Minibinder mutations against a bacterial DUF5615 domain-containing protein

The target is a DUF5615 domain-containing protein from bacteria, possibly just one domain of it: MRFVIDMNLSPAWVDFLREAGHQAQHWSEIGPGDAPDETVLQWASENDHVLVTSDLDFGAMLAGSGRRRPSVVQIRSDLLTPVAIGTMVLAALQKAEPDLDRGALLSIDPGRARMRLLPLPGPELA

The starting binder is: SSSSELRRELREMFDRLEDEQFDEEFVAAARDSLAFIRELLADPDIERVARASLRYLRRAIRERR

Predicted starting complex, target first:
């Protein structure tokens, strides 16, 4: 799969994903570091990239916009390094690959890999 | 065969974390990741993930000391 890594994650994620056989770029190689979230999301959609981010707002943007693309991988952890959560991310990616190819939001937490293979029908029912 | 090699490699990496002086946060993260990889070895469909992760962790531990 092709990944774009958001500014809120280390460039180390590029090397990590490439070693696992994926294609990856960091946003700092593509556009301005202060680009609005909507610009990053739109670029990922237009270029058939899956967006990898720790920003929870991208999930809400997908739900609010009704977008089917891009797929987003959302890392929800206090520790955001490949050492800390990279294996859980890779395992979730392998399982979720068919749905990520079609359009999905995948959320990943430490200690529990939540493999929610969604197009989001709505954000949540509190 | 292939699972046996990964389990042996996991033991070696757990030993390396115990034997070398790393900061506590790094050790906790690496140990948790190694433990997760060990749980994944029961599923042959994710063995490639385990191998890639071990390769990365081995290098990260080596470069940290």
């Amino acid at each position: 799969m092709r990944f774009v890594i958001d500014m809120n994650l280390s460039p180390a994620w590029v090397d990590f994903l490439r070693e696992a056989g994926h294609q990856a770029q960091h946003w700092s190689e593509i556009g301005p570091g202060d680009a609005p979230d909507e610009t990053v999301l739109q670029w990922a959609s237009e270029n058939d990239h899956v967006l990898v981010t720790s920003d929870l707002d991208f999930g809400a943007m997908l739900a609010g916009s009704g977008r089917r693309r891009p797929s987003v991988v959302q890392i929800r952890s206090d520790l955001l390094t490949p050492v800390a959560i990279g294996t859980m991310v890779l395992a979730a990616l392998q399982k979720a690959e068919p749905d990520l190819d079609r359009g999905a939001l995948l959320s990943i937490d430490p200690g529990r890999a939540r493999m929610r293979l969604l197009p989001l029908p709505g954000p949540e029912l509190a | 065969s292939s699972s046996s090699e990964l389990r042996r490699e996991l033991r070696e990496m757990f030993d390396r974390l115990e034997d070398e002086q790393f900061d506590e946060e790094f050790v906790a993260a690496a140990r948790d990741s190694l433990a997760f990889i060990r749980e994944l070895l029961a599923d042959p469909d994710i063995e490639r993930v385990a191998r890639a992760s071990l390769r990365y962790l081995r290098r990260a531990i080596r470069e940290r000391r």

Every structure and every effect on binding described here is predicted by computation rather than measured.

Candidate 1, E25T/S53N/Y56A, ranks far worse than the starting design, which remains the incumbent. In the incumbent, two of these positions face the target from helix 3: S53 sits against target T87 and hydrogen-bonds to it, while the ring of Y56 rests on target F16 and P82. Binder E25, in helix 2, only grazes target L79. The model cannot place the mutant on the target reliably. Removing an aromatic ring from a hydrophobic patch and enlarging a closely held serine are both plausible causes, but this candidate cannot separate them.

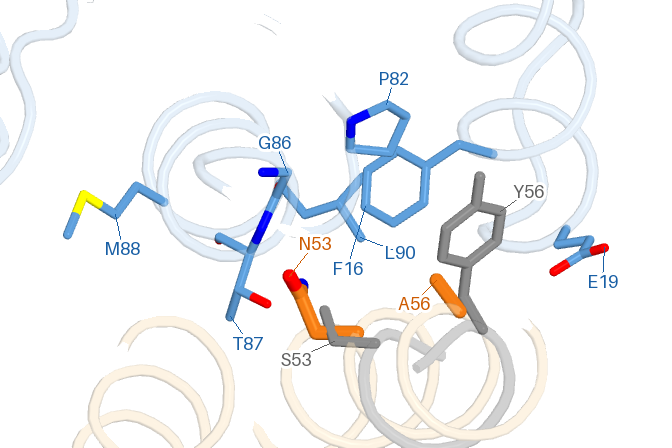
Y56A and S53N, overlaid on the incumbent's pose near target F16, P82 and T87, with old side chains in gray, new ones in orange and target residues in blue. Dashes in these pictures mark polar contacts in a single prediction; the discussion ignores those that don't recur across predictions.

Candidate 2 carries E9T, which is predicted to be tolerated, ranking about level with the incumbent. Position 9 lies in binder helix 1, where neither glutamate nor threonine keeps up any contact with the target. The lost negative charge presumably has little bearing on the interface, and the mutation is not kept.

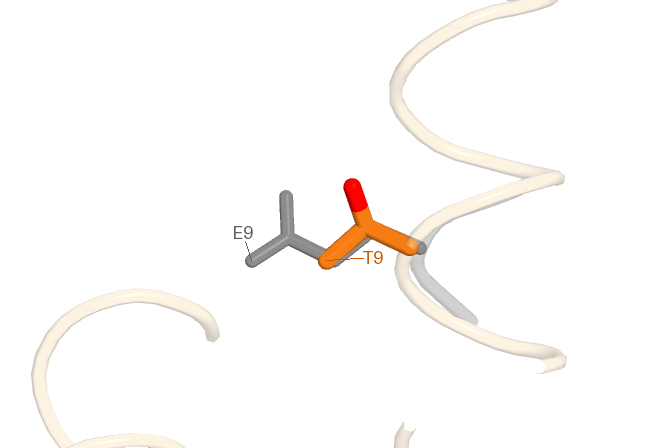
E9T on the binder, with no target residue close enough to be drawn.

With S53A/Y56W/L57I, candidate 3 is less likely to bind, by the model, and is set aside. All three mutations alter the contact face of helix 3. Alanine lacks the hydroxyl that bonds to target T87, tryptophan brings a larger ring to the site on target F16 and P82, and isoleucine branches closer to the backbone than the leucine that lies against target V83. Each looks conservative, yet together they leave no dependable binding pose, and the loss cannot be assigned to any one of them.

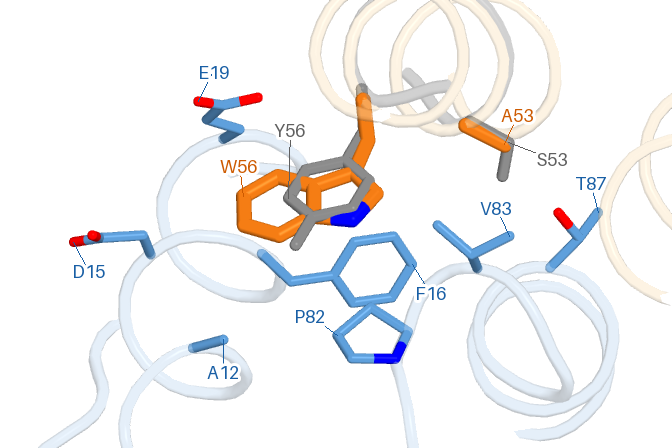
Y56W and S53A, shown with target residues including F16, P82, V83 and T87.

Candidate 4 makes S53N alone, and the mutation is predicted to be severely damaging. Where serine gave a hydrogen bond and close packing with target T87, asparagine leaves the placement of the whole binder uncertain. Its amide can also form hydrogen bonds, so the likely trouble is size and geometry at a spot where the two proteins approach closely. This mutation could suffice to account for candidate 1, which leaves the separate cost of Y56A unknown. The incumbent keeps S53.

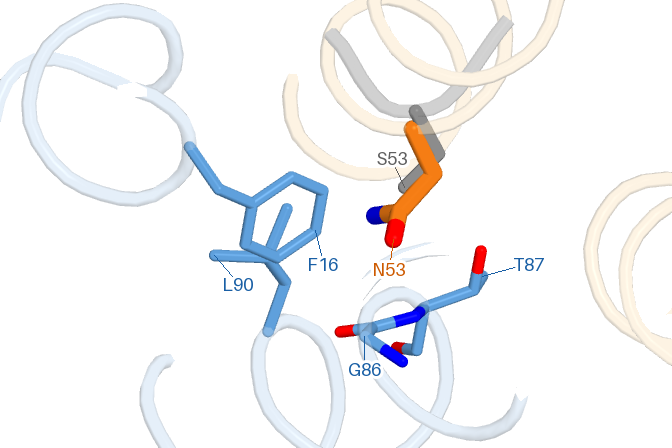
S53N, overlaid on the incumbent's pose among target F16, G86, T87 and L90.

E25K, in candidate 5, ranks about the same as the incumbent and is not adopted. The glutamate in helix 2 just brushes target L79, and the lysine finds no lasting partner. Elsewhere, binder F36 picks up a contact with target A91, with no evident benefit. That a full charge reversal matters so little suggests that position 25 lies outside the working part of the interface.

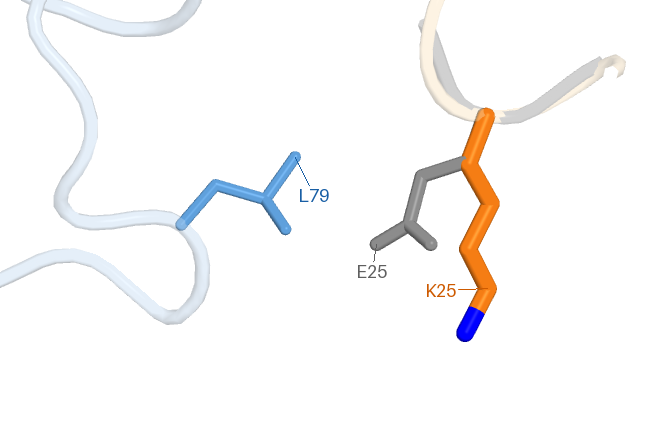
E25K on the binder, shown with target L79.

Candidate 6 introduces S53P and ranks worse, so the incumbent stands. Proline still lies against target T87 and also touches target L90, but it has no hydroxyl to bond to the threonine. Binder F36 gains contact with target A91, while binder V49 loses it, and the backbone hydrogen bond from binder D45 to target Q94 disappears. The missing hydroxyl may explain the result, and proline's tendency to distort a helix may contribute to the changes nearby.

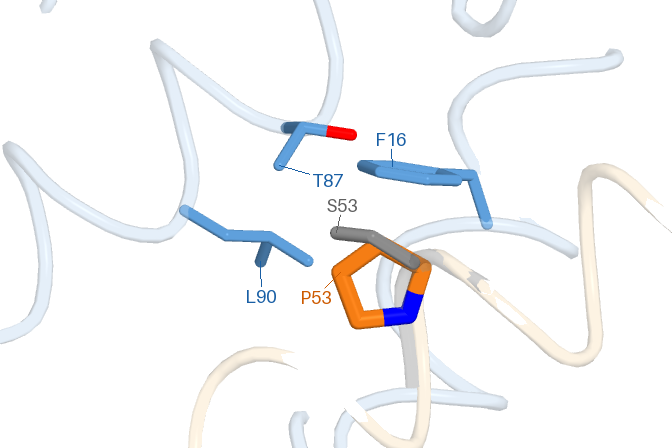
S53P, shown with target F16, T87 and L90.

The model finds candidate 7, S33R, much less likely to bind. In the incumbent, S33 in helix 2 hydrogen-bonds to the backbone of target V83, whereas the arginine variant yields no trustworthy arrangement of the complex. A side chain as short as serine can reach the target's backbone only when the two chains are close together, so there is probably no room for a long, charged replacement. Serine stays.

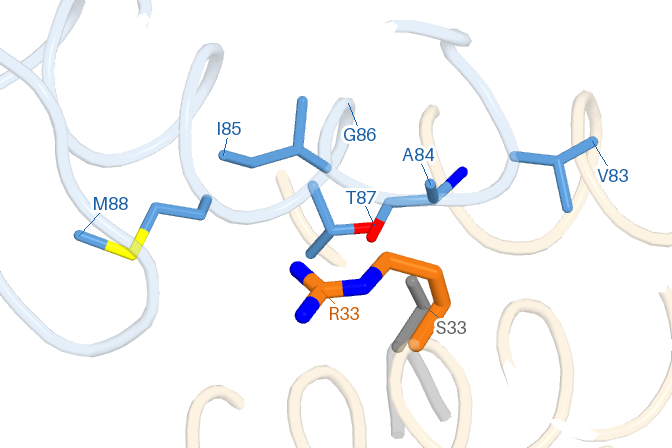
S33R, shown with the target stretch from V83 to M88.

Candidate 8 carries I46M, which is predicted to be strongly advantageous. Position 46 is in the binder loop between helices 2 and 3. Isoleucine there touches only target Q94, while methionine keeps that contact and extends to target A91 and K95. The longer, unbranched side chain seems better able to lie along the target helix, where the alanine methyl group and the aliphatic stems of glutamine and lysine offer nonpolar surface. This candidate becomes the incumbent, and M46 is carried forward.

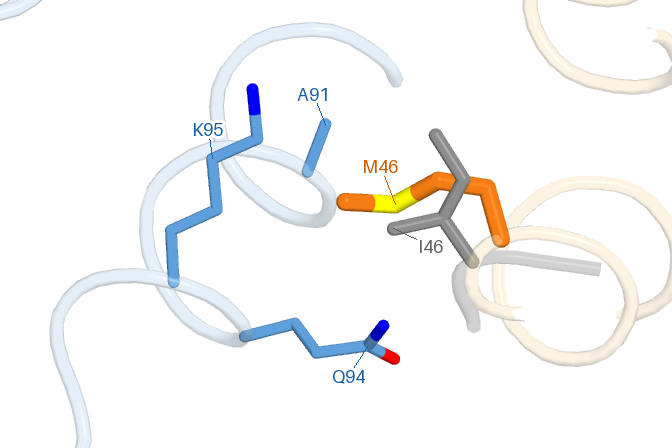
I46M, shown with target A91, Q94 and K95.

Candidate 9 adds E25Q/A52V/R59Q and ranks about level with the new incumbent, without replacing it. Binder Q25 makes no persistent contact, and valine at position 52 rests on target A20 just as alanine did. Glutamine at 59 gives up the salt bridge to target E19, and the hydrogen bond from binder R55 to the backbone of that same glutamate also goes. These polar contacts from helix 3 appear dispensable, perhaps because water competes for them, although a gain from one mutation could be masking a loss from another.

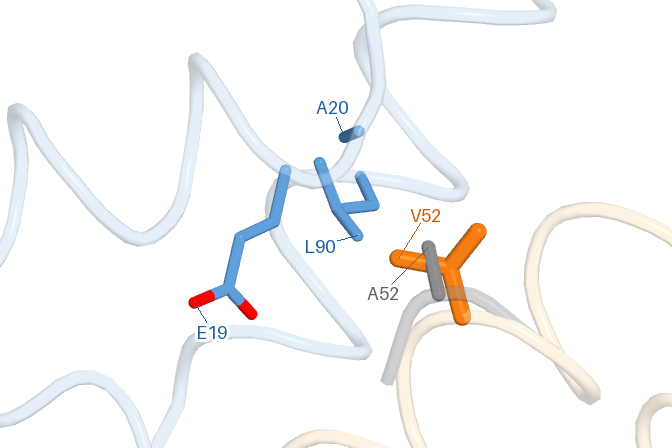
A52V, shown with target E19, A20 and L90.

R48E/R59F/A60Y, candidate 10, is predicted to be highly damaging and is dropped. In helix 3, R48 hydrogen-bonds to the backbone of target A20 and R59 pairs with target E19, and neither replacement holds on to the target. Tyrosine at 60 leans on target V83, which alanine hardly reached. Since candidate 9 does without the salt bridge, its loss alone is an unlikely explanation. The missing R48 bond, a more negative helix near target E19, or the bulk of the new rings could each contribute, but none is tested separately.

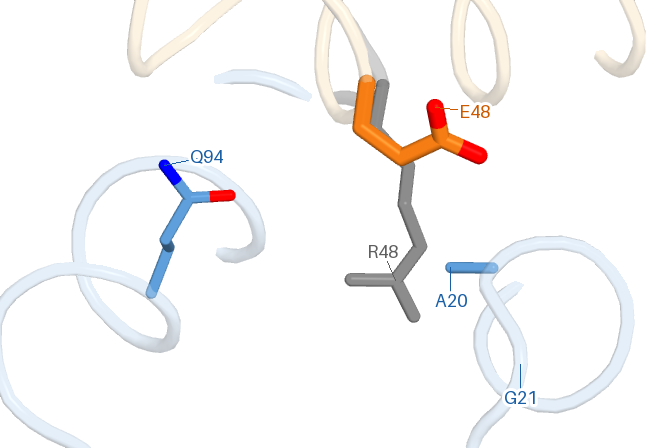
R48E, shown with target A20, G21 and Q94.

Candidate 11, S2R, is about as likely to bind as the incumbent, by the model. The position is at the beginning of binder helix 1 and has no regular contact with the target as either serine or arginine. The added length and positive charge apparently find nothing to act on, and the incumbent is unchanged.

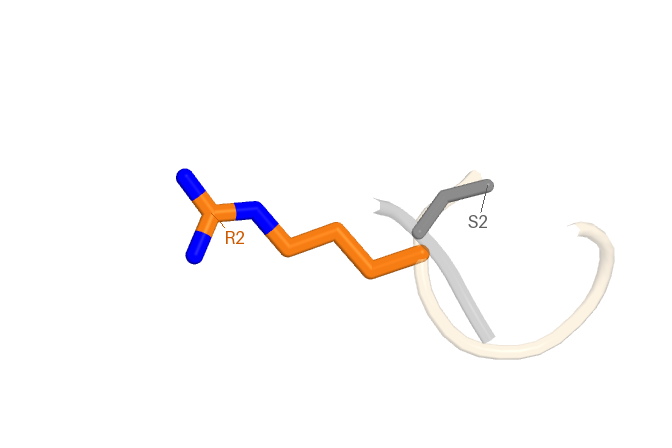
S2R on the binder, with no target residue near enough to appear.

For candidate 12, F14L, the ranking is essentially unchanged. This is another helix 1 position, and neither phenylalanine nor leucine engages the target. Leucine is hydrophobic and well suited to a helix, so it may preserve whatever the ring contributes to the binder's own fold. The incumbent retains F14.

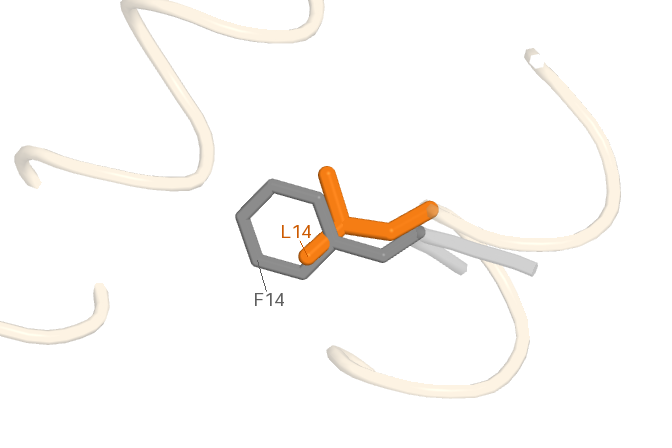
F14L on the binder, with no target residue within drawing range.

Candidate 13 makes M46F, which is predicted to be tolerated, with no clear gain or loss. Phenylalanine covers target A91, Q94 and K95, the same residues as methionine. Taken with candidate 8, this suggests that the loop position needs a hydrophobic side chain with more reach than isoleucine, and that either a flexible chain or a ring can supply it. Methionine remains in the incumbent.

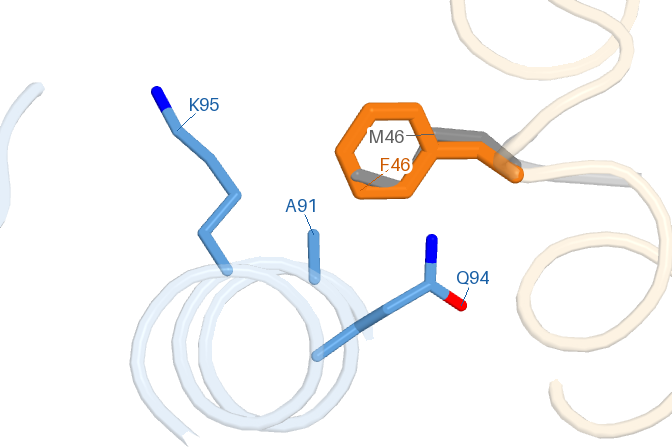
M46F, shown with target A91, Q94 and K95.

With I37M, candidate 14 ranks on a par with the incumbent and is not taken up. Isoleucine in helix 2 sits against target T87, whereas methionine only skims it. Meanwhile, binder S33 switches its hydrogen bond from the backbone of target V83 to target T87. This region seems able to absorb a small rearrangement, but the extra length of methionine gains it no new surface here, unlike at position 46.

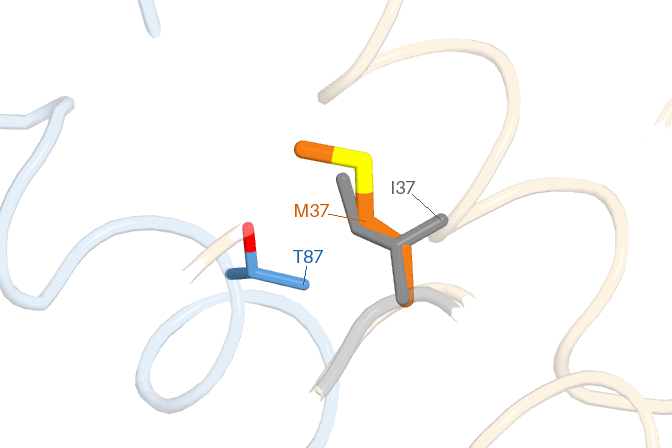
I37M, shown with target T87.

Candidate 15, S4E/D45S/A50V, is more likely to bind, by the model, and becomes the incumbent with all three mutations. The contacts do not explain the gain. Binder position 4 in helix 1 and position 50 in helix 3 have no sustained contact with the target before or after, and loop residue 45 keeps its backbone hydrogen bond to target Q94 as either aspartate or serine. An effect on the binder's own stability or loop shape is possible, but no single mutation can be credited.

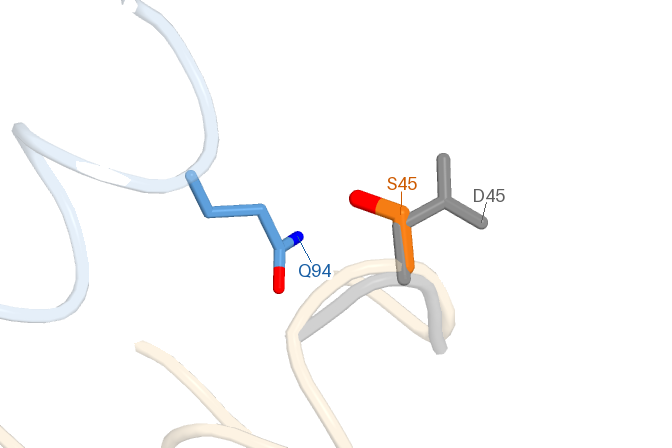
D45S, shown with target Q94.

Candidate 16 carries S53Q and ranks far worse than the incumbent, so serine is retained. Glutamine keeps both the packing and the hydrogen bond with target T87, and it also touches target F16 and bonds to the backbone of target P82. However, neighboring binder A52 comes away from target A20. The longer side chain may be wedging helix 3 out of its preferred seat, which would agree with the result for asparagine. Extra contacts at one residue do not guarantee a better predicted fit overall.

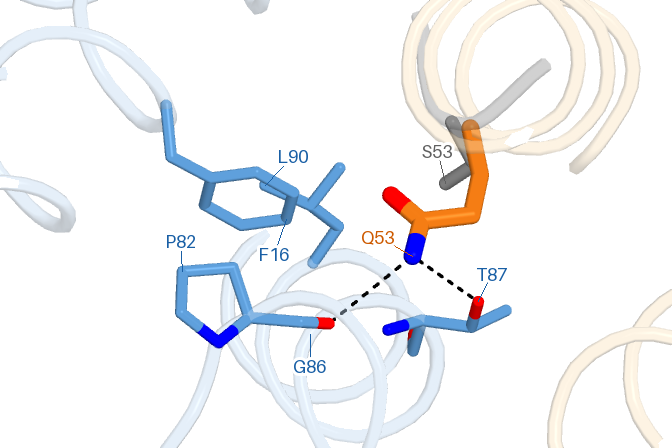
S53Q, shown with target F16, P82, G86, T87 and L90.

The best design overall is candidate 15, which differs from the start by S4E/D45S/I46M/A50V, ranks far better than it and has a confidently predicted interface. Its sequence is: SSSEELRRELREMFDRLEDEQFDEEFVAAARDSLAFIRELLADPSMERVVRASLRYLRRAIRERR

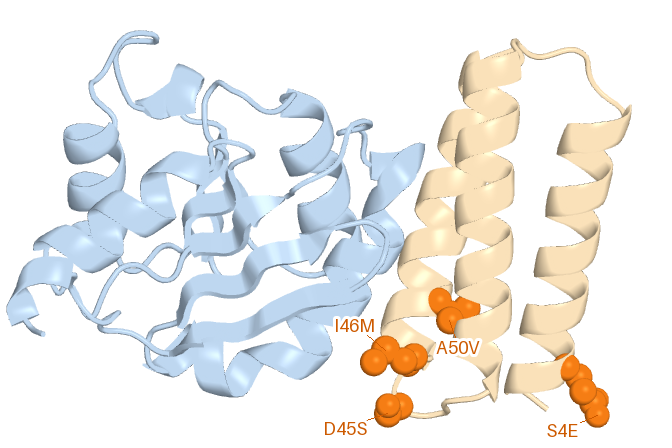
The whole final complex, with the target in pale blue, the binder in pale orange and the side chains that differ from the start as orange spheres.

The predictions favor a binder that lays two helices and their connecting loop across the target's largely hydrophobic helical surface. From helix 2, F26 and A29 meet target V83 and A84, F36 covers target T87, M88 and A91, and I37 adjoins target T87. From helix 3, V49 meets target L90, A91 and Q94, A52 meets target A20, Y56 covers target F16 and P82, and L57 rests on target V83. Most of these positions are not varied alone, so their roles are read from the modelled structure. The clearest predicted gain comes from a long hydrophobic side chain at loop position 46, methionine or phenylalanine, spanning target A91, Q94 and K95.

Among these nonpolar contacts, the predictions favor small hydrogen-bonding residues at binder positions 33 and 53: serine against the backbone of target V83 and A84, and serine against target T87. They disfavor arginine at 33 and asparagine, glutamine or proline at 53, as well as the combinations S53A/Y56W/L57I and R48E/R59F/A60Y. The binder's polar contacts with target E19 look less essential, and the single mutations tried at binder positions 2, 9, 14, 25 and 37 make little predicted difference.